# Redesigning a three-helix minibinder against a YceI-like domain

The target is the lipid/polyisoprenoid-binding YceI-like domain-containing protein from Gammaproteobacteria.

Target sequence: MAVTGFGFPDKSYDVKDIVFSDYHIESDNGQLLNGRITINTLSVDASADKRNWDRNGEWSDAILKMRSTNLVNGLFRYFANNSKITAKVVAISPKQLDLIISINDISQNISLPYQITDGVLKATGSLELKDYSIDEALNVFATVCTYAWHRGKTWTDIKFDFSVPVVQSDCQ

Starting binder: MSRYEEFQMEIIEFLQMRKRIYLRVKKRSKNEKLKKYVLIFAKLVRKAKKEPNAKERQKLIDAAIEVFFKVEEEIYQ

Folding the sequences together gives this model.
Amino acid sequence: MAVTGFGFPDKSYDVKDIVFSDYHIESDNGQLLNGRITINTLSVDASADKRNWDRNGEWSDAILKMRSTNLVNGLFRYFANNSKITAKVVAISPKQLDLIISINDISQNISLPYQITDGVLKATGSLELKDYSIDEALNVFATVCTYAWHRGKTWTDIKFDFSVPVVQSDCQ
Amino acid sequence: MSRYEEFQMEIIEFLQMRKRIYLRVKKRSKNEKLKKYVLIFAKLVRKAKKEPNAKERQKLIDAAIEVFFKVEEEIYQ
């Protein structure tokens, strides 16, 4: 799974390929339906997208590591459920994948289009972090990062991408 | 000022905001290791802001960031 966050008032600054190294997946007999993922947000690594603000050079390793540290200590550490996010596949239809996502102990249903290629399901979605009652944590994070890094604006909508292998019984 | 130097100044502004937070944490803390790191961090940020040479300024910024990690470890241990 990879997350993209956004900054700058014109939303022109993006940080792609934000990943988490500590996660686990549970399934009922290897099936996608009722499959669950638990992600430890304190394992975030935002160092893969090394592009600086003008996209013509790269941030130092120290700055990239500081970005991840700010996400942990300025945002994710304040999430309920020991800073863990969960997602569960609750329905699969020919048109969409239905998920229940829990962030900060708030659960929301989302539906995503998906593609299956060579036994791998791929989906792209977006979500609005304000729907998970984290406005105060985002304001703290903005103080820590936004005014210096994001020129006064950290956007609360994020993009995410994931892929998962599927078994023949999952196919529609 | 070059675009590189503009980035340095924006990073220093961030570090100055953190310095203000850390000095408040130091005032209330009994952790001597934390207090020492906060003072080192604050000194490095002040030196970086006053350094006229961009290459030397970057060395001071990087050093301040390394101490930032140590302060964060002491706060959240």

Every structure and every binding outcome below comes from a structure prediction model; none of it has been measured in an assay.

## 1. E66M

Would E66M help or hurt the predicted interaction with the target? The starting design is the first parent sequence. Its E66, on helix 3, only grazes the target's A62.

Hurt, in the model's view, by a plain margin. M66 makes no lasting contact with the target, so even that light touch is gone. Methionine also swaps a charge for a greasy side chain that finds nothing greasy to rest on, which may be part of the cost. The parent sequence stays.

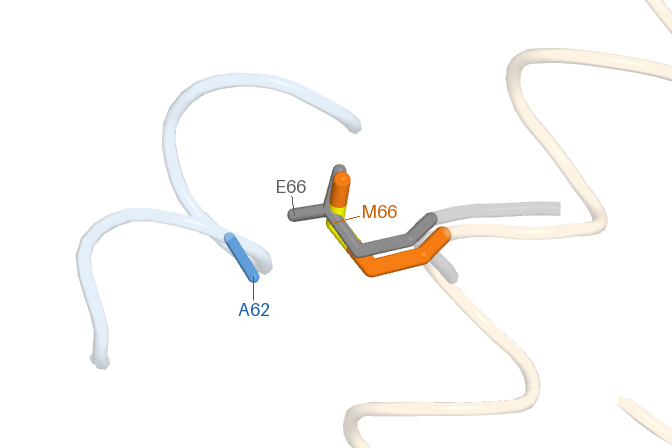
Close-up of E66M near target residue A62, with the old side chain in gray, the new one in orange and the target in blue. Throughout, dashed lines are the polar contacts of just the one model drawn; the text goes by what most predictions agree on, which may be fewer bonds.

## 2. I65K/E66D

In the computational model, does I65K/E66D tighten or loosen the complex with the target? In the parent sequence, I65 on helix 3 lies against the target's A62 and M66, while its neighbor E66 brushes A62.

It loosens the modelled complex, and by a lot. The model no longer places the binder with confidence, so there are no new contacts to trust. A likely reason is that lysine puts a positive charge where a greasy side chain sat against A62 and M66. E66D came along with it, so the blame can't be divided. Neither substitution is kept.

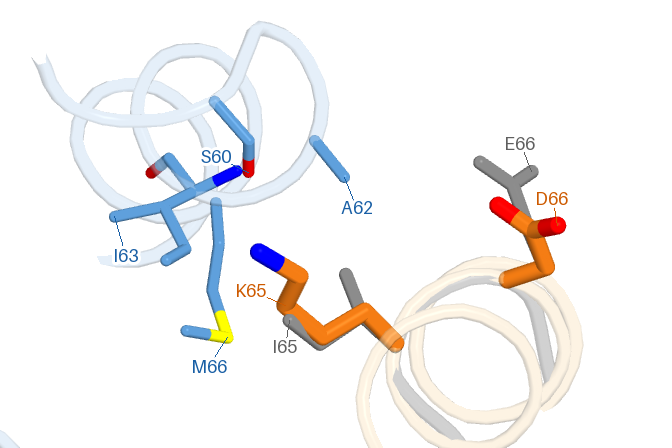
Close-up of I65K/E66D, laid onto the earlier design's pose, with target residues S60, A62, I63 and M66.

## 3. E72D

What is the impact of E72D on the predicted binding strength of this binder? E72, on helix 3, rests against the target's T69 and hydrogen-bonds to its N73.

Predicted binding strength decreases sharply. D72 keeps the hydrogen bond to N73 but loses T69. Aspartate carries the same charge on a shorter side chain, so reach is the probable problem. The parent sequence remains glutamate here.

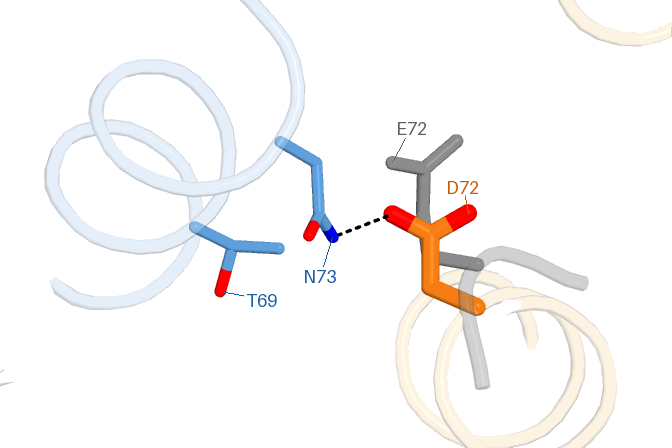
Close-up of E72D with target residues T69 and N73.

## 4. L15E/I65V

With L15E/I65V, is predicted binding to the target tightened or loosened? L15, on helix 1, has a marginal contact with the target's M66. I65 sits across from A62 and M66.

Loosened, by the look of the prediction, and heavily. The binder's placement becomes uncertain, and its contacts can't be read. One substitution brings a negative charge close to greasy M66 and the other trims a greasy side chain, so either could plausibly contribute. The pair doesn't show which matters more, and both are dropped.

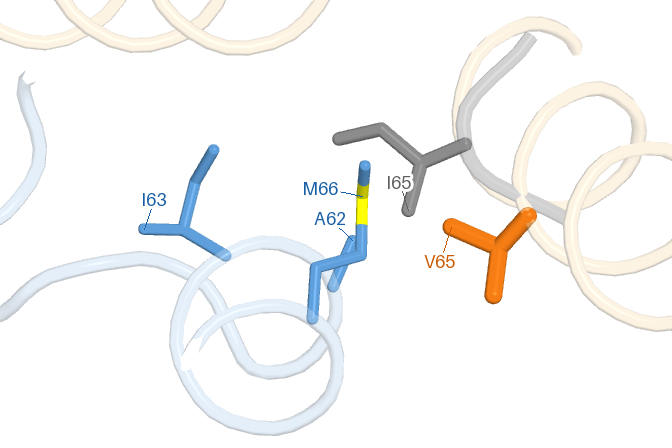
Close-up of I65V with target residues A62, I63 and M66.

## 5. R18I

What's R18I likely to do to predicted binding? R18, on helix 1, hydrogen-bonds to the target's N70 and lies along V144.

Likely diminish it, by a large margin. The model can't settle on a placement for this variant. Isoleucine could still suit V144, but its side chain can't hydrogen-bond to N70, and that loss is the simplest explanation. R18 stays in the parent sequence.

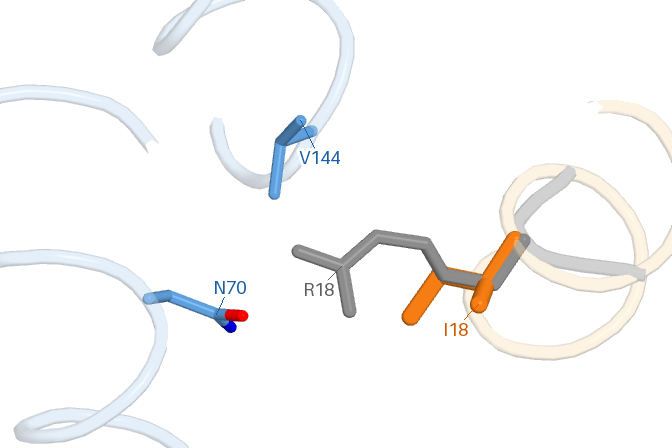
Close-up of R18I, laid onto the earlier design's pose, with target residues N70 and V144.

## 6. I65M/F68Y

Would I65M/F68Y help or hurt the predicted interaction with the target? Both residues are on helix 3. I65 contacts the target's A62 and M66, and F68 contacts M66 and T69.

Hurt, plainly, according to the model. Yet the contacts look richer: M65 adds I63, Y68 adds a hydrogen bond to N70, and the binder's M17 reaches T143. Against that, R18 loses its own hydrogen bond to N70. Y68 may be competing with R18 for the same polar partner, though the two substitutions weren't separated. The parent sequence is unchanged.

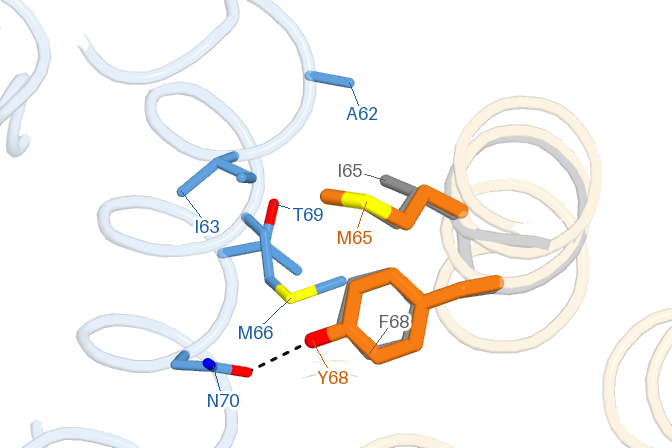
Close-up of I65M/F68Y with target residues A62, I63, M66, T69 and N70.

## 7. F7L/R18Q

In the computational model, does F7L/R18Q tighten or loosen the complex with the target? F7, on helix 1, nestles among the target's N52, W53, D54 and W59. Further along the same helix, R18 bonds to N70 and touches V144.

It loosens the modelled complex badly, leaving no dependable placement. Leucine gives up the aromatic ring that faced two tryptophans, and glutamine gives up arginine's length and charge. Either loss could matter, and this variant can't rank them. Both substitutions are set aside.

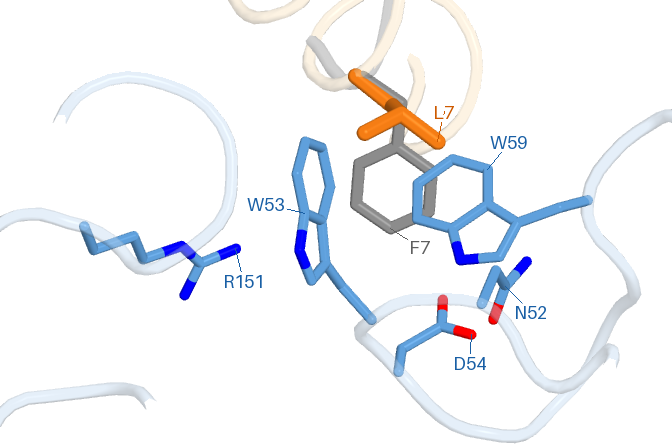
Close-up of F7L, laid onto the earlier design's pose, with target residues N52, W53, D54, W59 and R151.

## 8. R3L

What is the impact of R3L on the predicted binding strength of this binder? R3, near the start of helix 1, sits close to the target's R151, a pairing of like charges that looks unfavorable.

Predicted binding strength decreases, by a plain amount. L3 escapes the like charge but now lies against D54. A greasy side chain is a poor match for an acidic residue, which may be why removing the apparent clash brings no benefit. R3 is retained.

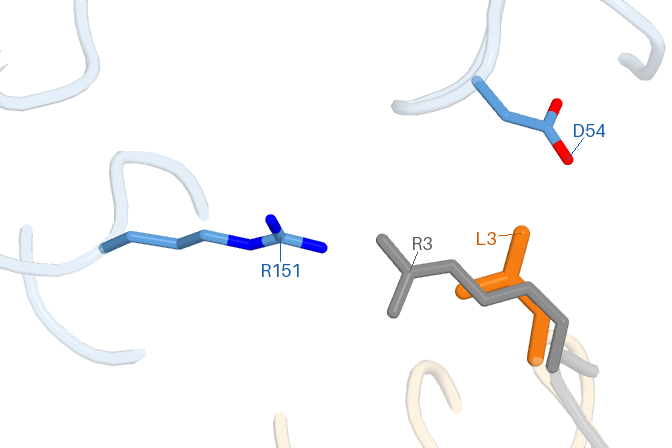
Close-up of R3L with target residues D54 and R151.

## 9. F7Y/E66A

With F7Y/E66A, is predicted binding to the target tightened or loosened? F7 occupies the N52, W53, D54 and W59 site on the target, and E66 barely reaches A62.

Seemingly neither, in this prediction. Y7 keeps N52 and W53 and gains a hydrogen bond to D54, but loses W59. A66 has no lasting contact, and F14 loses V144. The new polar bond may simply offset the lost packing. With no predicted gain, the parent sequence carries on.

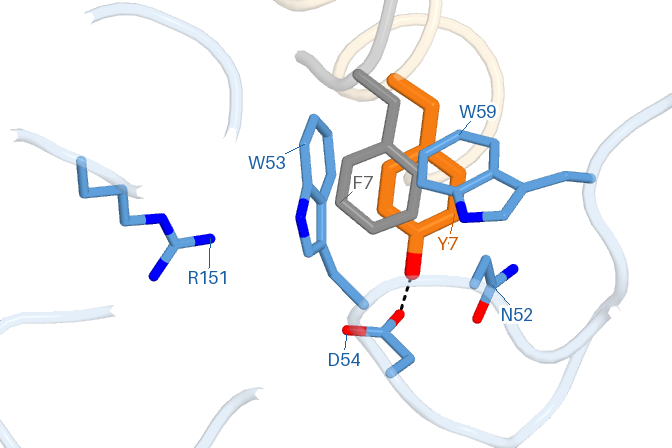
Close-up of F7Y with target residues N52, W53, D54, W59 and R151.

## 10. R46E/F69L

What's R46E/F69L likely to do to predicted binding? R46, on helix 2, doesn't contact the target. F69, on helix 3, rests against the target's K65 and M66.

Likely enhance it, by a plain margin. L69 holds K65 and trades M66 for T69. Elsewhere D62 gains a hydrogen bond to S60 and a contact with A62, and I65 reaches I63. There are losses too: F7 leaves N52, F14 leaves A148, and R18 drops its bond to N70. The smaller leucine may let helix 3 settle differently, but R46E could also contribute. Both substitutions enter the parent sequence.

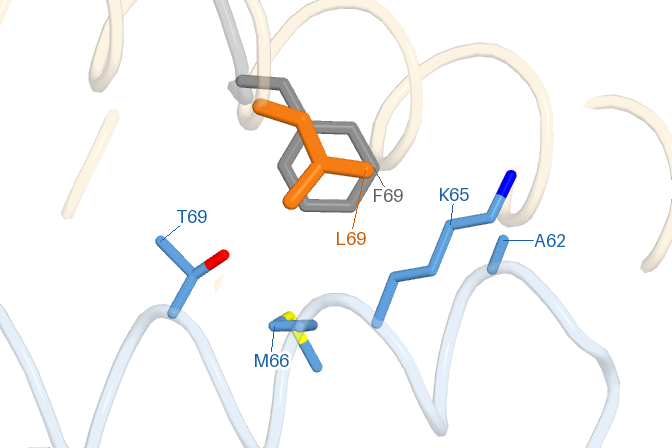
Close-up of F69L with target residues A62, K65, M66 and T69.

## 11. I65L

Would I65L help or hurt the predicted interaction with the target? In the updated parent sequence, I65 touches the target's A62, I63 and M66.

Hurt, severely, in the model. L65 touches exactly the same three residues, so the contacts don't explain the drop. Leucine is the same size as isoleucine but branches at a different point, so the fit may depend on shape. Isoleucine stays.

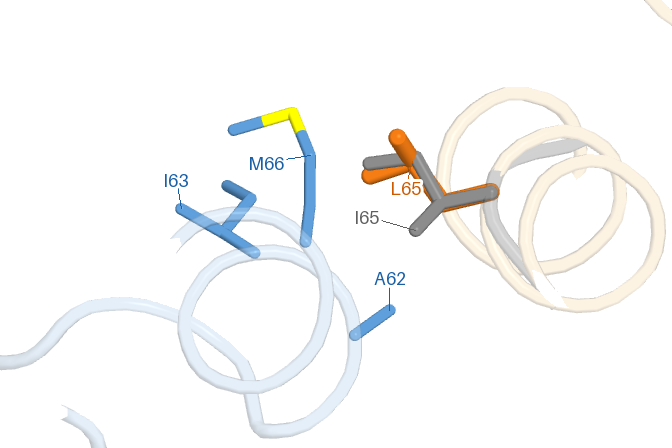
Close-up of I65L with target residues A62, I63 and M66.

## 12. L69Y

In the computational model, does L69Y tighten or loosen the complex with the target? L69, one of the residues adopted earlier, lies against the target's K65 and T69.

It loosens the modelled complex by a large margin, and the binder's position is no longer predicted confidently. Bulk alone is a weak explanation, since the starting design carried phenylalanine here. The added hydroxyl may be unwelcome, but no contacts are available to confirm it. L69 remains.

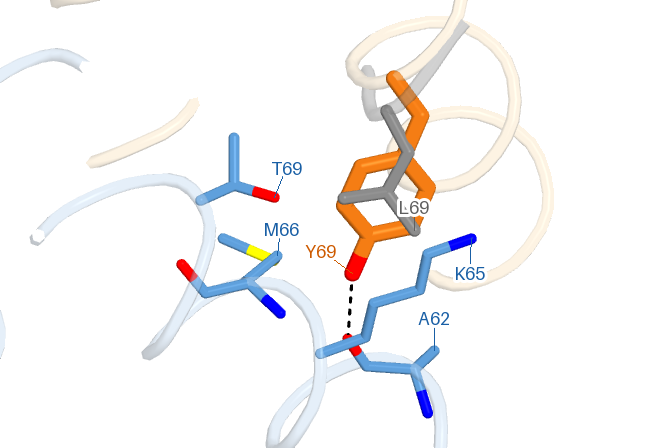
Close-up of L69Y with target residues A62, K65, M66 and T69.

## 13. E13R

What is the impact of E13R on the predicted binding strength of this binder? E13 is on helix 1 and makes no lasting contact with the target.

Predicted binding strength increases, by a plain amount. R13 doesn't hold the target either. The changes are in its helix neighbors: Y4 meets W53, E10 meets A148 and I11 meets W149. The effect therefore looks indirect, and the contacts don't say how reversing the charge produces it. E13R joins the parent sequence.

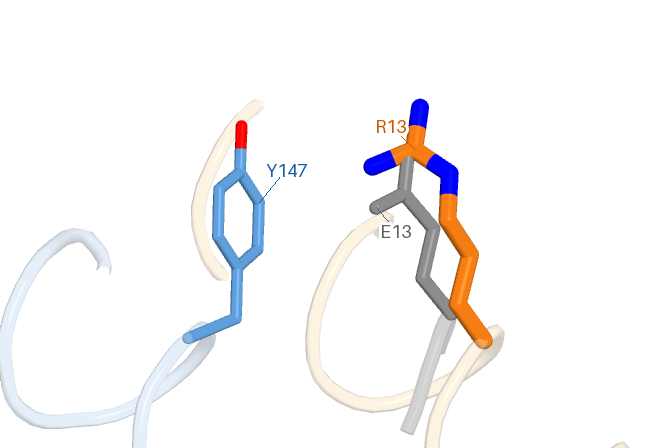
Close-up of E13R with target residue Y147.

## 14. F14Y

With F14Y, is predicted binding to the target tightened or loosened? F14, in the middle of helix 1, currently rests against the target's M66 and V144.

Tightened, by the look of the prediction, and plainly so. Y14 keeps both contacts, adds A148 and W149, and hydrogen-bonds to N70 and to the backbone of V144. Tyrosine keeps the aromatic ring and adds a polar group that this site can apparently use. Nearby, R3 forms a salt bridge with D54 and F7 regains N52 and D54, while R3 and Y4 leave W53 and E10 leaves A148. F14Y is carried forward.

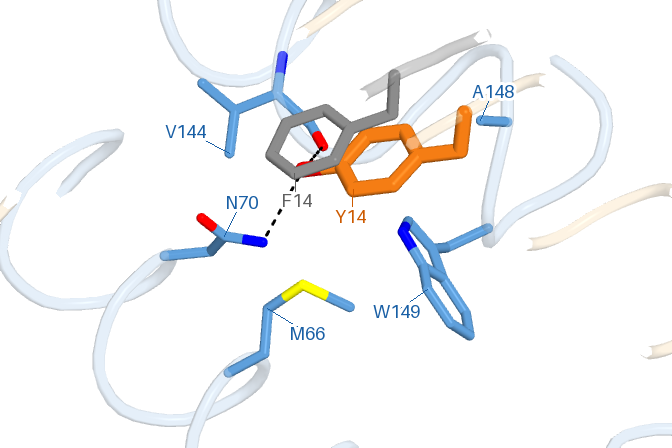
Close-up of F14Y with target residues M66, N70, V144, A148 and W149.

## 15. Y14H/E66A

What's Y14H/E66A likely to do to predicted binding? Y14 now spans M66, V144, A148 and W149 on the target, with hydrogen bonds to N70 and the V144 backbone. E66 now forms a salt bridge with the target's K65.

Likely diminish it, by a large margin. H14 keeps A148 and W149 and bonds to the backbone of A148, but loses M66, V144 and N70. A66 loses the salt bridge, while L15 picks up M66. Histidine's smaller, more polar ring probably fills the site less well, though the paired substitution leaves some doubt. Neither is kept.

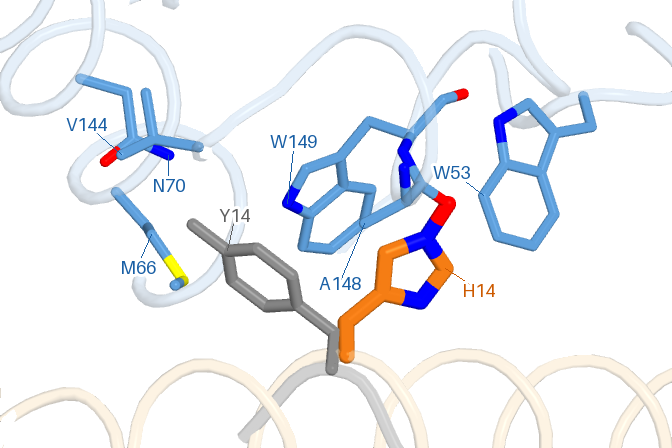
Close-up of Y14H with target residues W53, M66, N70, V144, A148 and W149.

## 16. E72Y

Would E72Y help or hurt the predicted interaction with the target? E72 still touches the target's T69 and hydrogen-bonds to N73.

Hurt, and by a lot, as modelled. Y72 touches T69 and N73 and bonds to N70 instead, while F68 loses T69. The larger side chain may be crowding its neighbor. Glutamate stays in the parent sequence.

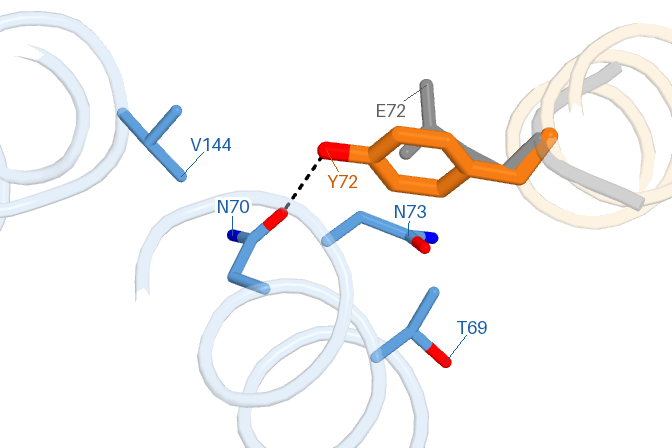
Close-up of E72Y with target residues T69, N70, N73 and V144.

## 17. E66V

In the computational model, does E66V tighten or loosen the complex with the target? E66 holds its salt bridge to the target's K65.

Neither; the modelled complex is about as good as before. V66 makes no lasting contact, so the salt bridge disappears at little predicted cost. It may be worth little because charged groups at an interface can also be satisfied by water. E66 is retained.

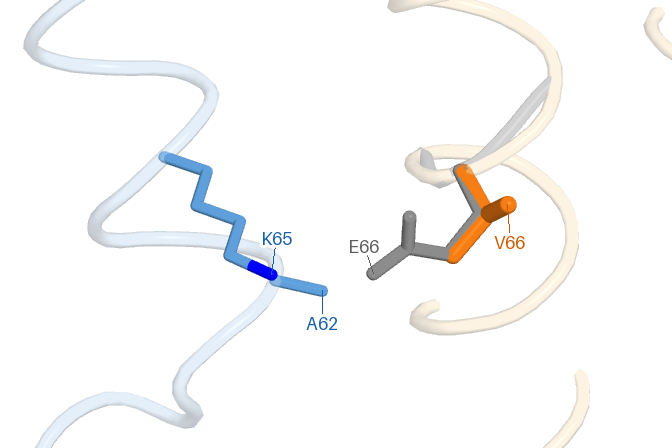
Close-up of E66V with target residues A62 and K65.

## What this target wants from a binder

The best design overall is the parent sequence that emerged from F14Y. It carries E13R/F14Y/R46E/F69L and is predicted to bind far better than the starting design.

Final binder: MSRYEEFQMEIIRYLQMRKRIYLRVKKRSKNEKLKKYVLIFAKLVEKAKKEPNAKERQKLIDAAIEVFLKVEEEIYQ

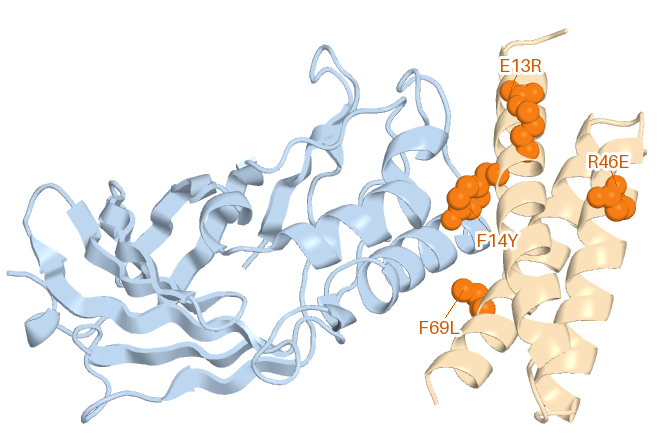
The whole final complex, with the target in pale blue, the binder in pale orange and the side chains that differ from the start as orange spheres.

On helix 1, the predictions favor tyrosine at 14, where an aromatic ring meets M66, V144, A148 and W149 and a polar group reaches N70. Position 18 favors arginine: isoleucine alone fails badly, and glutamine fails alongside F7L. Position 7 suits an aromatic residue near W53. Tyrosine appears tolerable there, while the case against leucine is clouded by R18Q. Arginine at 3 is preferred over leucine, and ends up paired with D54.

On helix 3, position 65 wants isoleucine against A62, I63 and M66. Leucine fails on its own, and lysine, valine and methionine all fail in company. Position 72 wants glutamate, since both a shorter acid and a bulky aromatic do much worse. Leucine at 69 belongs to a favorable pair, and tyrosine there is strongly disfavored. Position 66 is more forgiving: valine is neutral, though methionine hurt in the original background.

Two cautions follow. Matching the old contacts isn't enough, as I65L shows, and neither is adding new ones, as I65M/F68Y shows. Residues away from the target can also matter, as E13R suggests. The predictions favor keeping the greasy contacts around M66 well fitted, serving N70 with a polar group, and avoiding changes of size or charge at 65 and 72.